# Side-chain replacements in a minibinder against an SRPBCC family protein

The target is an SRPBCC family protein from Micrococcaceae.

Target sequence: MGANTAFTVTEQVYVPPARAWALLTDWAAAPAWMPDVSEMHAEGPLAVGQTIDFHSQGHDRSCTVSQLDVGRSITIASSQGDVQAYYRYELDGDGGATRLTLTADVVISEELAGMADQIRTAMAEADSGQLAGFKRFAEAAP

Starting binder sequence: SKSAEEILEEILELIEEYRRRGMTPRNVRKLRREIRRRVSKERLIEVLSLVPVEEEPDIFSFLLNIVLNWPEDAREDAEEEARQ

Computed backbone of the complex, before any changes:
Amino acid sequence: MGANTAFTVTEQVYVPPARAWALLTDWAAAPAWMPDVSEMHAEGPLAVGQTIDFHSQGHDRSCTVSQLDVGRSITIASSQGDVQAYYRYELDGDGGATRLTLTADVVISEELAGMADQIRTAMAEADSGQLAGFKRFAEAAP
Amino acid sequence: SKSAEEILEEILELIEEYRRRGMTPRNVRKLRREIRRRVSKERLIEVLSLVPVEEEPDIFSFLLNIVLNWPEDAREDAEEEARQ
Repeated sequence: MGANTAFTVTEQVYVPPARAWALLTDWAAAPAWMPDVSEMHAEGPLAVGQTIDFHSQGHDRSCTVSQLDVGRSITIASSQGDVQAYYRYELDGDGGATRLTLTADVVISEELAGMADQIRTAMAEADSGQLAGFKRFAEAAP
Repeated sequence: SKSAEEILEEILELIEEYRRRGMTPRNVRKLRREIRRRVSKERLIEVLSLVPVEEEPDIFSFLLNIVLNWPEDAREDAEEEARQ
């Protein structure tokens, strides 16, 4: 548990881990389960350093794959001015289903340090329900 | 000079005005630009610190987004005005 952690959440997703991984890393499908994303794509195969481009809240943005253990975990890093966010997804097999954990860490510059707790709270309010959405999406997919 | 609280009240009133117009992508962009015109980045950070994030997480996130994108968005505004 790091001092920078905004939230950690876990969901039981009733699909096999390989299927959950395929859906999780299918960027084009992300708008179906990420509430504030209207478009998401990347060039080439999944790899550390890959840039993922997306549209959210009136802005074109990008994030980067900063850590990858294919089929088991992926970390997405995003930088926006004074804030650096890291979203780590971890998949574990659980009786033919998948236990999916999301940990969000945020590093905040000195200029905004006085409101770091509020920024983490806002991040949790925005994103901690993401995995429930993924569960509904994954379990409804054929 | 206006207090941070007075500026926040003005910003909240402006947000409500745009909610009545419709929060289309174009109107959201206009709203962000109007807020940037009325305050400096440093003043907006003071205003942001007054927003009760537990009660108004959407307003906090909206204003925080303006602060975080300030250099890029201000540059784009200047480029658009130069073309007109």

All structures and binding outcomes here come from computation, not experiment.

1. With R32W, V53L and F60Q applied to the binder, predicted binding is greatly reduced. In the starting design, binder R32 hydrogen-bonds to the backbone of target Q57, while V53 and F60 together cover Q118, I119, T121 and A122 on a target helix. The candidate has no reliable pose. Losing the aromatic ring is a plausible cause, but no replacement is tested alone. The starting design remains the parent, the best so far and the basis for the next candidate.

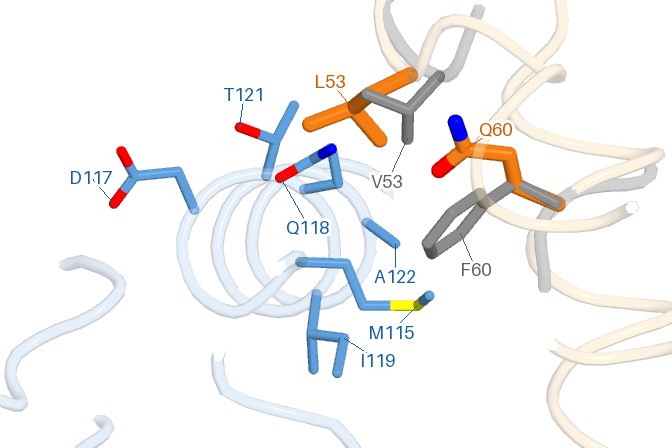
F60Q and V53L are laid onto the parent's pose near target Q118, I119, T121 and A122, with old side chains gray, new ones orange and target residues blue. These views use one predicted model apiece and draw its polar contacts as dashes; the text follows the consensus of the predictions, so the two can differ.

2. After V28I, R43E and S61R, modelled binding improves. Binder S61 only grazes target A122, whereas the longer arginine lies against A122 and A126. Positions 28 and 43 make no lasting contact before or after, so the added packing is the likeliest explanation, though it is not isolated. All three replacements are carried forward.

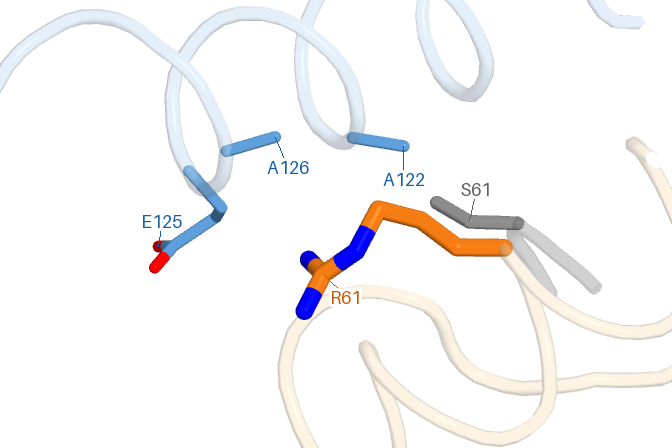
S61R is shown beside target A122, E125 and A126.

3. According to the structural model, F60L with D73Q sharply decreases binding. In the parent, binder F60 rests on target Q118, I119 and A122, and loop residue D73 hydrogen-bonds to target H59. The candidate cannot be placed with confidence. Leucine is nonpolar but smaller than phenylalanine, so hydrophobicity alone may not suffice here, although D73Q could also contribute.

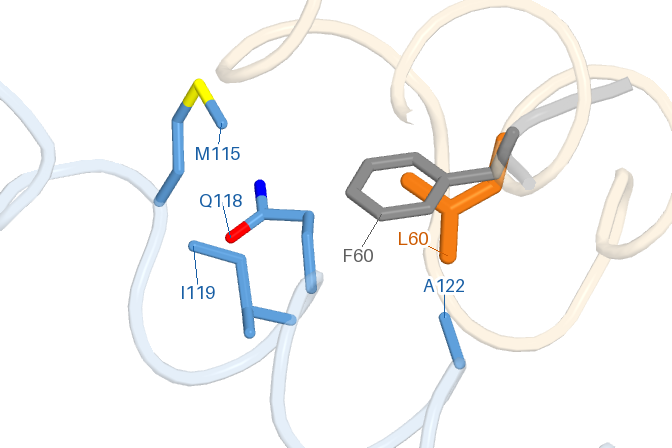
F60L is shown with target M115, Q118, I119 and A122.

4. The I45G variant is expected to bind far less strongly. I45, on the binder's third helix, sits against target E111 and L112. Glycine leaves only a glancing contact with target M115, and binder K41 loses its salt bridge to target E111. This single replacement shows that the isoleucine matters, probably for its bulk and perhaps also because glycine destabilizes helices.

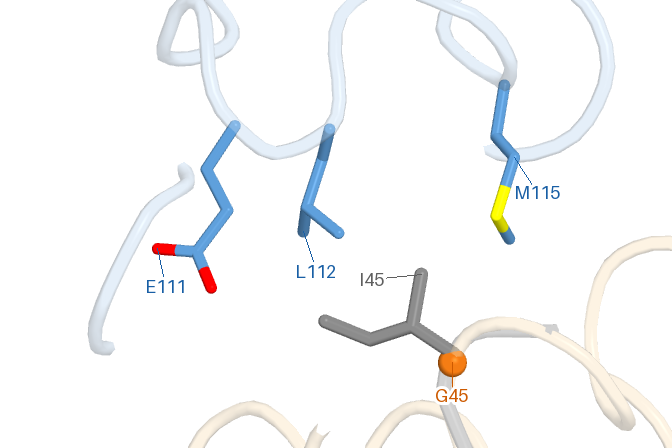
I45G is shown near target E111, L112 and M115.

5. With V53R and F60M applied, computed binding falls steeply. No dependable pose remains to compare with the parent, where both residues cover the target helix around Q118 and A122. Arginine brings charge to a packing site and methionine trades a flat ring for a flexible chain, so either might spoil the fit.

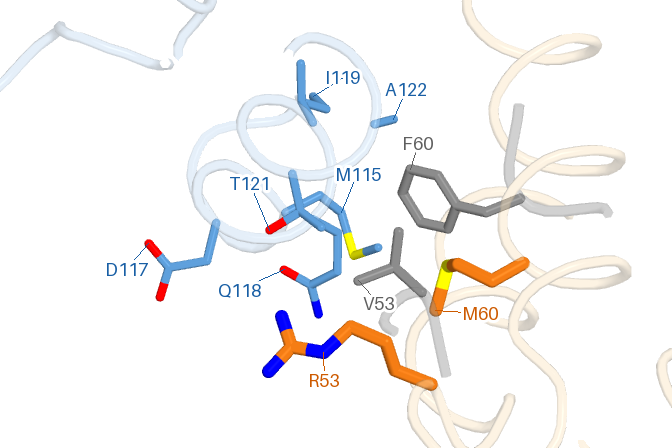
F60M and V53R are shown with target Q118, I119, T121 and A122.

6. After E34K, predicted binding remains comparable. Neither glutamate nor lysine at this site on the binder's second helix holds a contact with the target, which probably explains why the charge reversal is tolerated. The parent is kept.

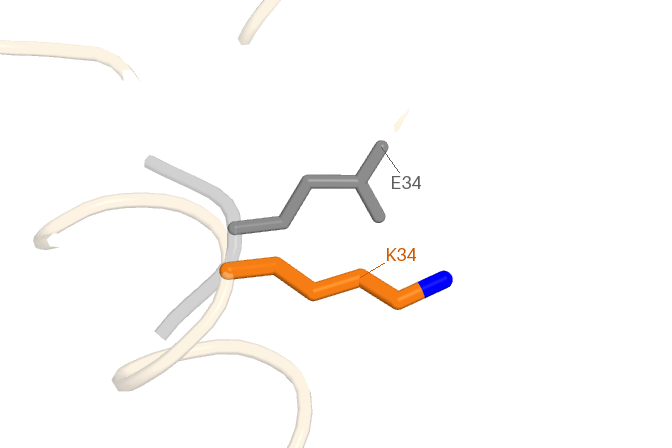
E34K is shown with no target residue close enough to draw.

7. In the model, E42D, I45E and V53Q together decrease binding. Binder D42 stays near the like charge of target E111. Binder E45 still lies against target E111 and L112, but adds a negative charge close to D82 and E111, which suggests repulsion. Binder Q53 gains a hydrogen bond to target E125 but leaves A122, and binder R61 slips off target A126, so lost packing may share the blame.

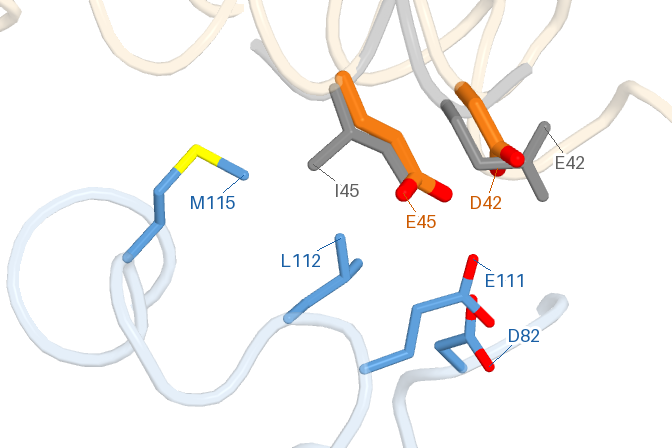
I45E and E42D are shown near target D82, E111, L112 and M115.

8. The variant with E42G and E54Q is predicted to bind less strongly. Glycine removes the binder's negative charge beside target E111, and loop residue Q54 just brushes target T121. Binder R61, however, loses its contact with target A126. That loss, or a glycine loosening the third helix, may outweigh any relief from repulsion.

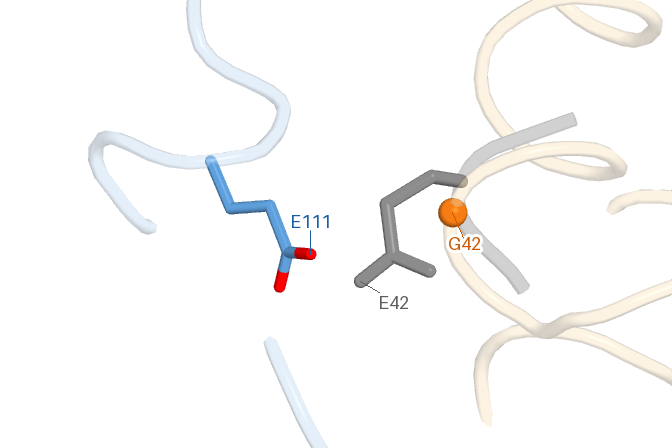
E42G is shown beside target E111.

9. With I11V and R32E applied, modelled binding is enhanced. In the current parent, binder R32 only skims target Q57 and H59, whereas glutamate rests against H59 and hydrogen-bonds to it. Binder R29 also gains a hydrogen bond to the backbone of target G58, while binder N69 and D73 give up contacts with H59. Position 11 stays out of the interface, so the second helix's new contacts are the likelier cause. Both replacements enter the parent.

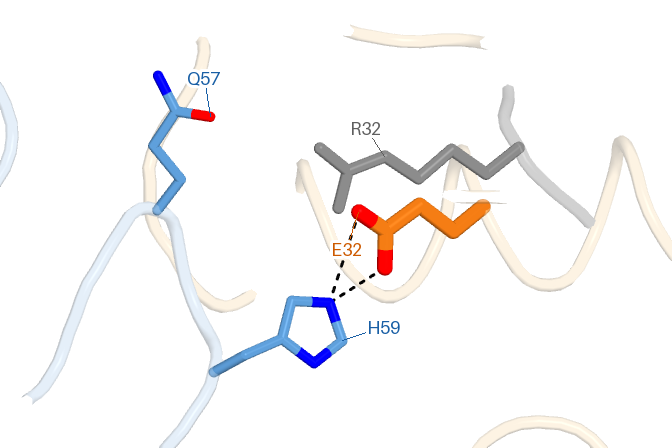
R32E is shown with target Q57 and H59.

10. After R29E, computed binding deteriorates. Binder R29 lies against target G58 and hydrogen-bonds to its backbone. Glutamate makes no lasting contact, and binder E32 also loses its packing against target H59. Arginine's reach and ability to donate hydrogen bonds probably suit this loop, since a carboxylate cannot donate to a backbone carbonyl.

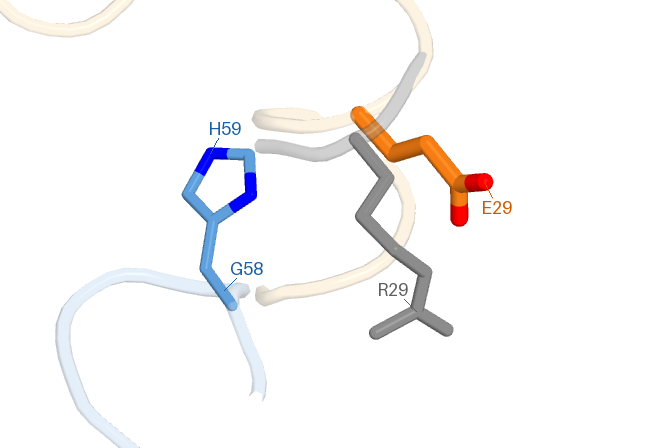
R29E is shown near target G58 and H59.

11. According to the model, P25Y, L64I and D73E decrease binding. Binder P25 hardly reaches target G58, while tyrosine spreads across H55, Q57 and G58. Binder I64 still meets target I119, but E73 lacks the salt bridge that D73 makes with target R61, and binder R29 moves its hydrogen bond from target G58 to H59. The wider contact apparently fails to offset the other changes.

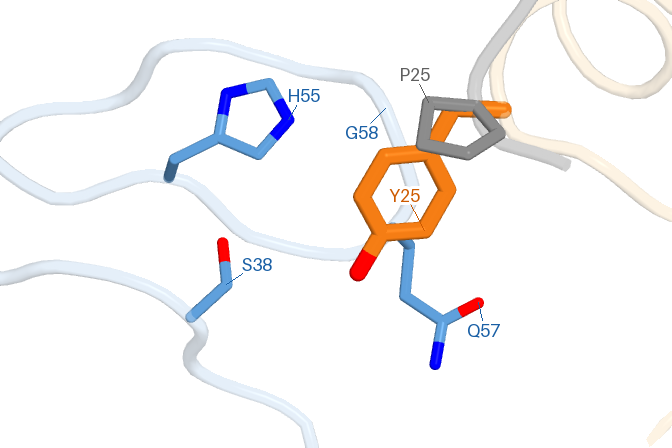
P25Y is shown with target S38, H55, Q57 and G58.

12. The N69D variant is expected to bind more strongly. N69, on the binder's fourth helix, touches target R61 and hydrogen-bonds to Q80. Aspartate has nearly the same shape and keeps that bond, while its charge adds a salt bridge to target R61, the probable source of the gain. Binder N65 also picks up a hydrogen bond to target Q80. This candidate becomes the parent.

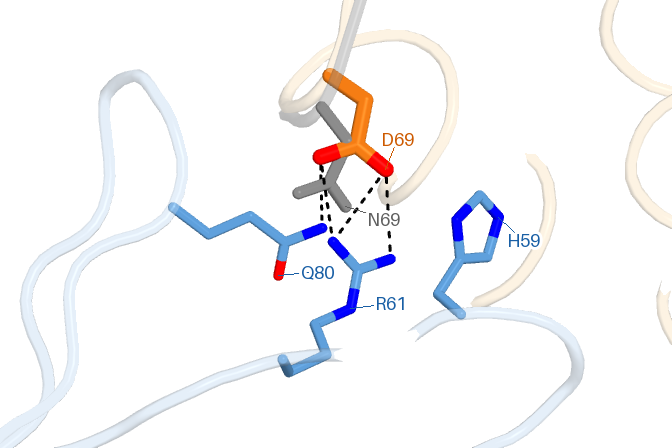
N69D is shown with target H59, R61 and Q80.

13. With L68E applied, predicted binding is reduced. Binder L68 nestles against target Q80 and V83. Glutamate keeps these contacts, extends to target G81 and D82, and hydrogen-bonds to the backbone of D82 and V83. Yet it also puts a negative charge beside D82. Repulsion and the cost of stripping water from a carboxylate may exceed what the new bonds return.

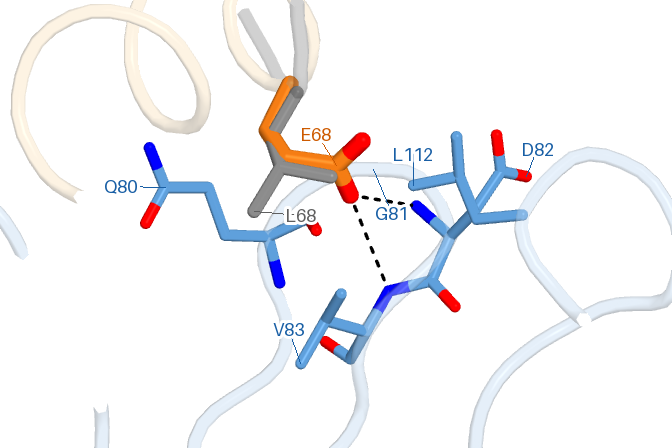
L68E is shown among target Q80, G81, D82, V83 and L112.

14. After P25H, V53T and L64I, modelled binding deteriorates severely. Binder H25 adds contacts with target H55 and Q57, including a hydrogen bond to H55, and I64 stays on target I119. Binder T53 only grazes target Q118 and E125 where valine covers Q118, T121 and A122, and binder R61 comes off A122. Lost packing on this helix is a reasonable explanation, though L64I cannot be excluded.

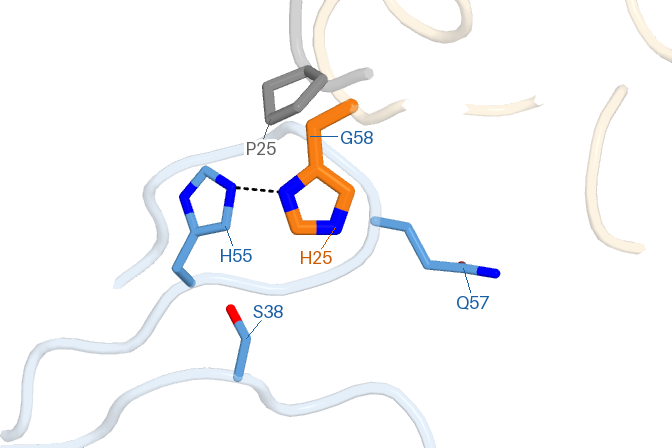
P25H is shown with target S38, H55, Q57 and G58.

15. In the structural model, S49A leaves binding essentially unaffected. Serine and alanine at this third-helix site both make only slight contact with target M115, so the hydroxyl seems to contribute little. The replacement is not kept.

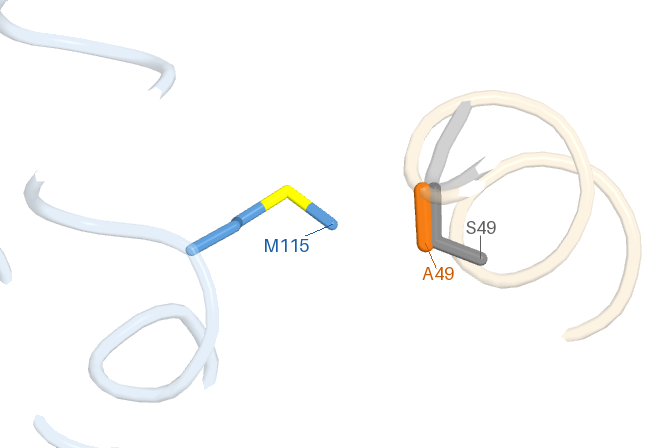
S49A is shown beside target M115.

16. The variant with E54H, F60P and N65H is predicted to bind much less strongly. Binder H54 and P60 hold no target contact, while H65 keeps the bond to target Q80 and touches target R61. The pose shifts: binder I45, L48 and V53 leave target L112, M115 and Q118 respectively, and binder D58 nears the like charge of target D36. Proline removes the aromatic ring and may distort the fourth helix, which could explain such widespread changes.

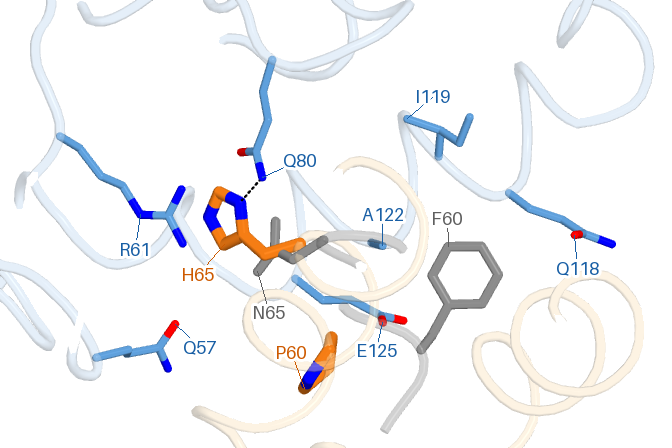
N65H and F60P are shown with target R61, Q80, Q118, I119 and A122.

17. With E34R, F62I and Q84E applied, computed binding is maintained. None of these positions engages the target steadily before or after. Elsewhere, binder R29 and N65 gain contacts with target H59 and Q57 respectively, while binder R61 leaves target A122, and these changes may cancel. The parent stays.

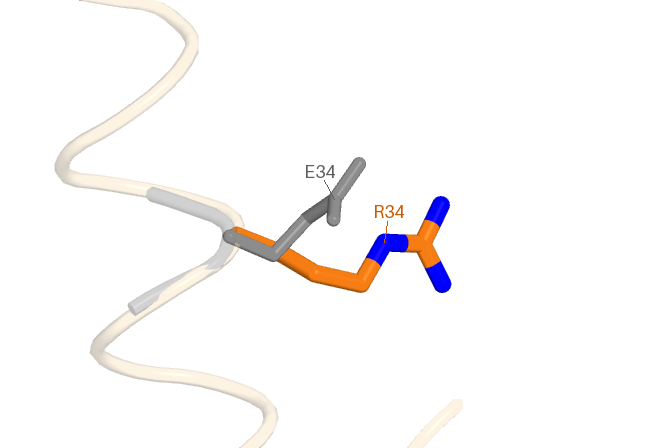
E34R is shown with no target residue near enough to draw.

18. After K41Q and R61M, predicted binding remains about the same. The binder loses the salt bridges from K41 to target E111 and from R61 to target D36, as well as R29's hydrogen bond to target G58. Methionine keeps the contact with target A122 and exchanges A126 for M123. Either those salt bridges add little or the new packing compensates. The parent is retained.

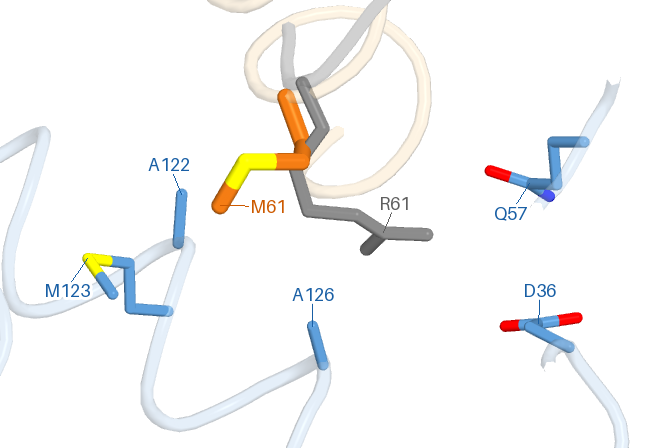
R61M is shown with target D36, A122, M123 and A126.

The best design is candidate 12, which carries I11V, V28I, R32E, R43E, S61R and N69D and is predicted to bind far better than the starting design.

Final binder sequence: SKSAEEILEEVLELIEEYRRRGMTPRNIRKLEREIRRRVSKEELIEVLSLVPVEEEPDIFRFLLNIVLDWPEDAREDAEEEARQ

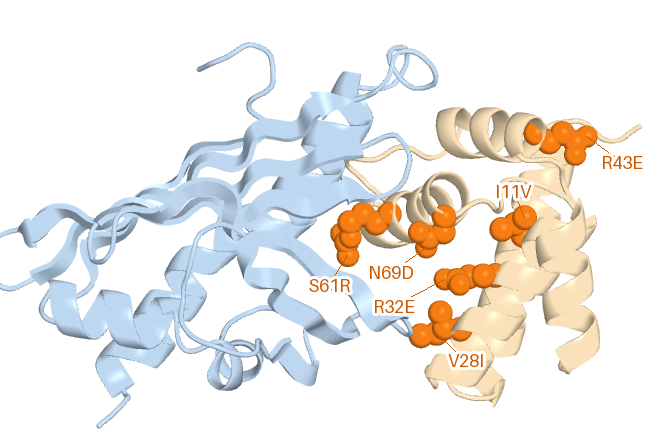
The final complex is shown with the target pale blue, the binder pale orange and the side chains that differ from the start as orange spheres.

The predictions favor a binder that covers the target from L112 to A126 with nonpolar surface. Binder I45 meets target L112, with L48 on M115, V53 and F60 around Q118 and A122, L64 on I119 and P57 on E125. Only I45 is tested alone, but every candidate that replaces V53 or F60 fares worse. Binder position 61 appears to suit a long side chain that reaches target A122, either arginine or methionine.

Around this patch, the predictions favor matched polar partners: binder D69 for target R61 and Q80, binder N65 for Q80, binder E32 for H59, and binder R29 for the backbone of G58. Binder position 68, beside target V83, does better with leucine than with glutamate.

The predictions argue against new negative charge near target D82 and E111, against glycine or proline substitutions in the contacting helices, and against trading established packing for extra hydrogen bonds. Binder positions 34 and 49 tolerate the replacements tried, with no predicted gain.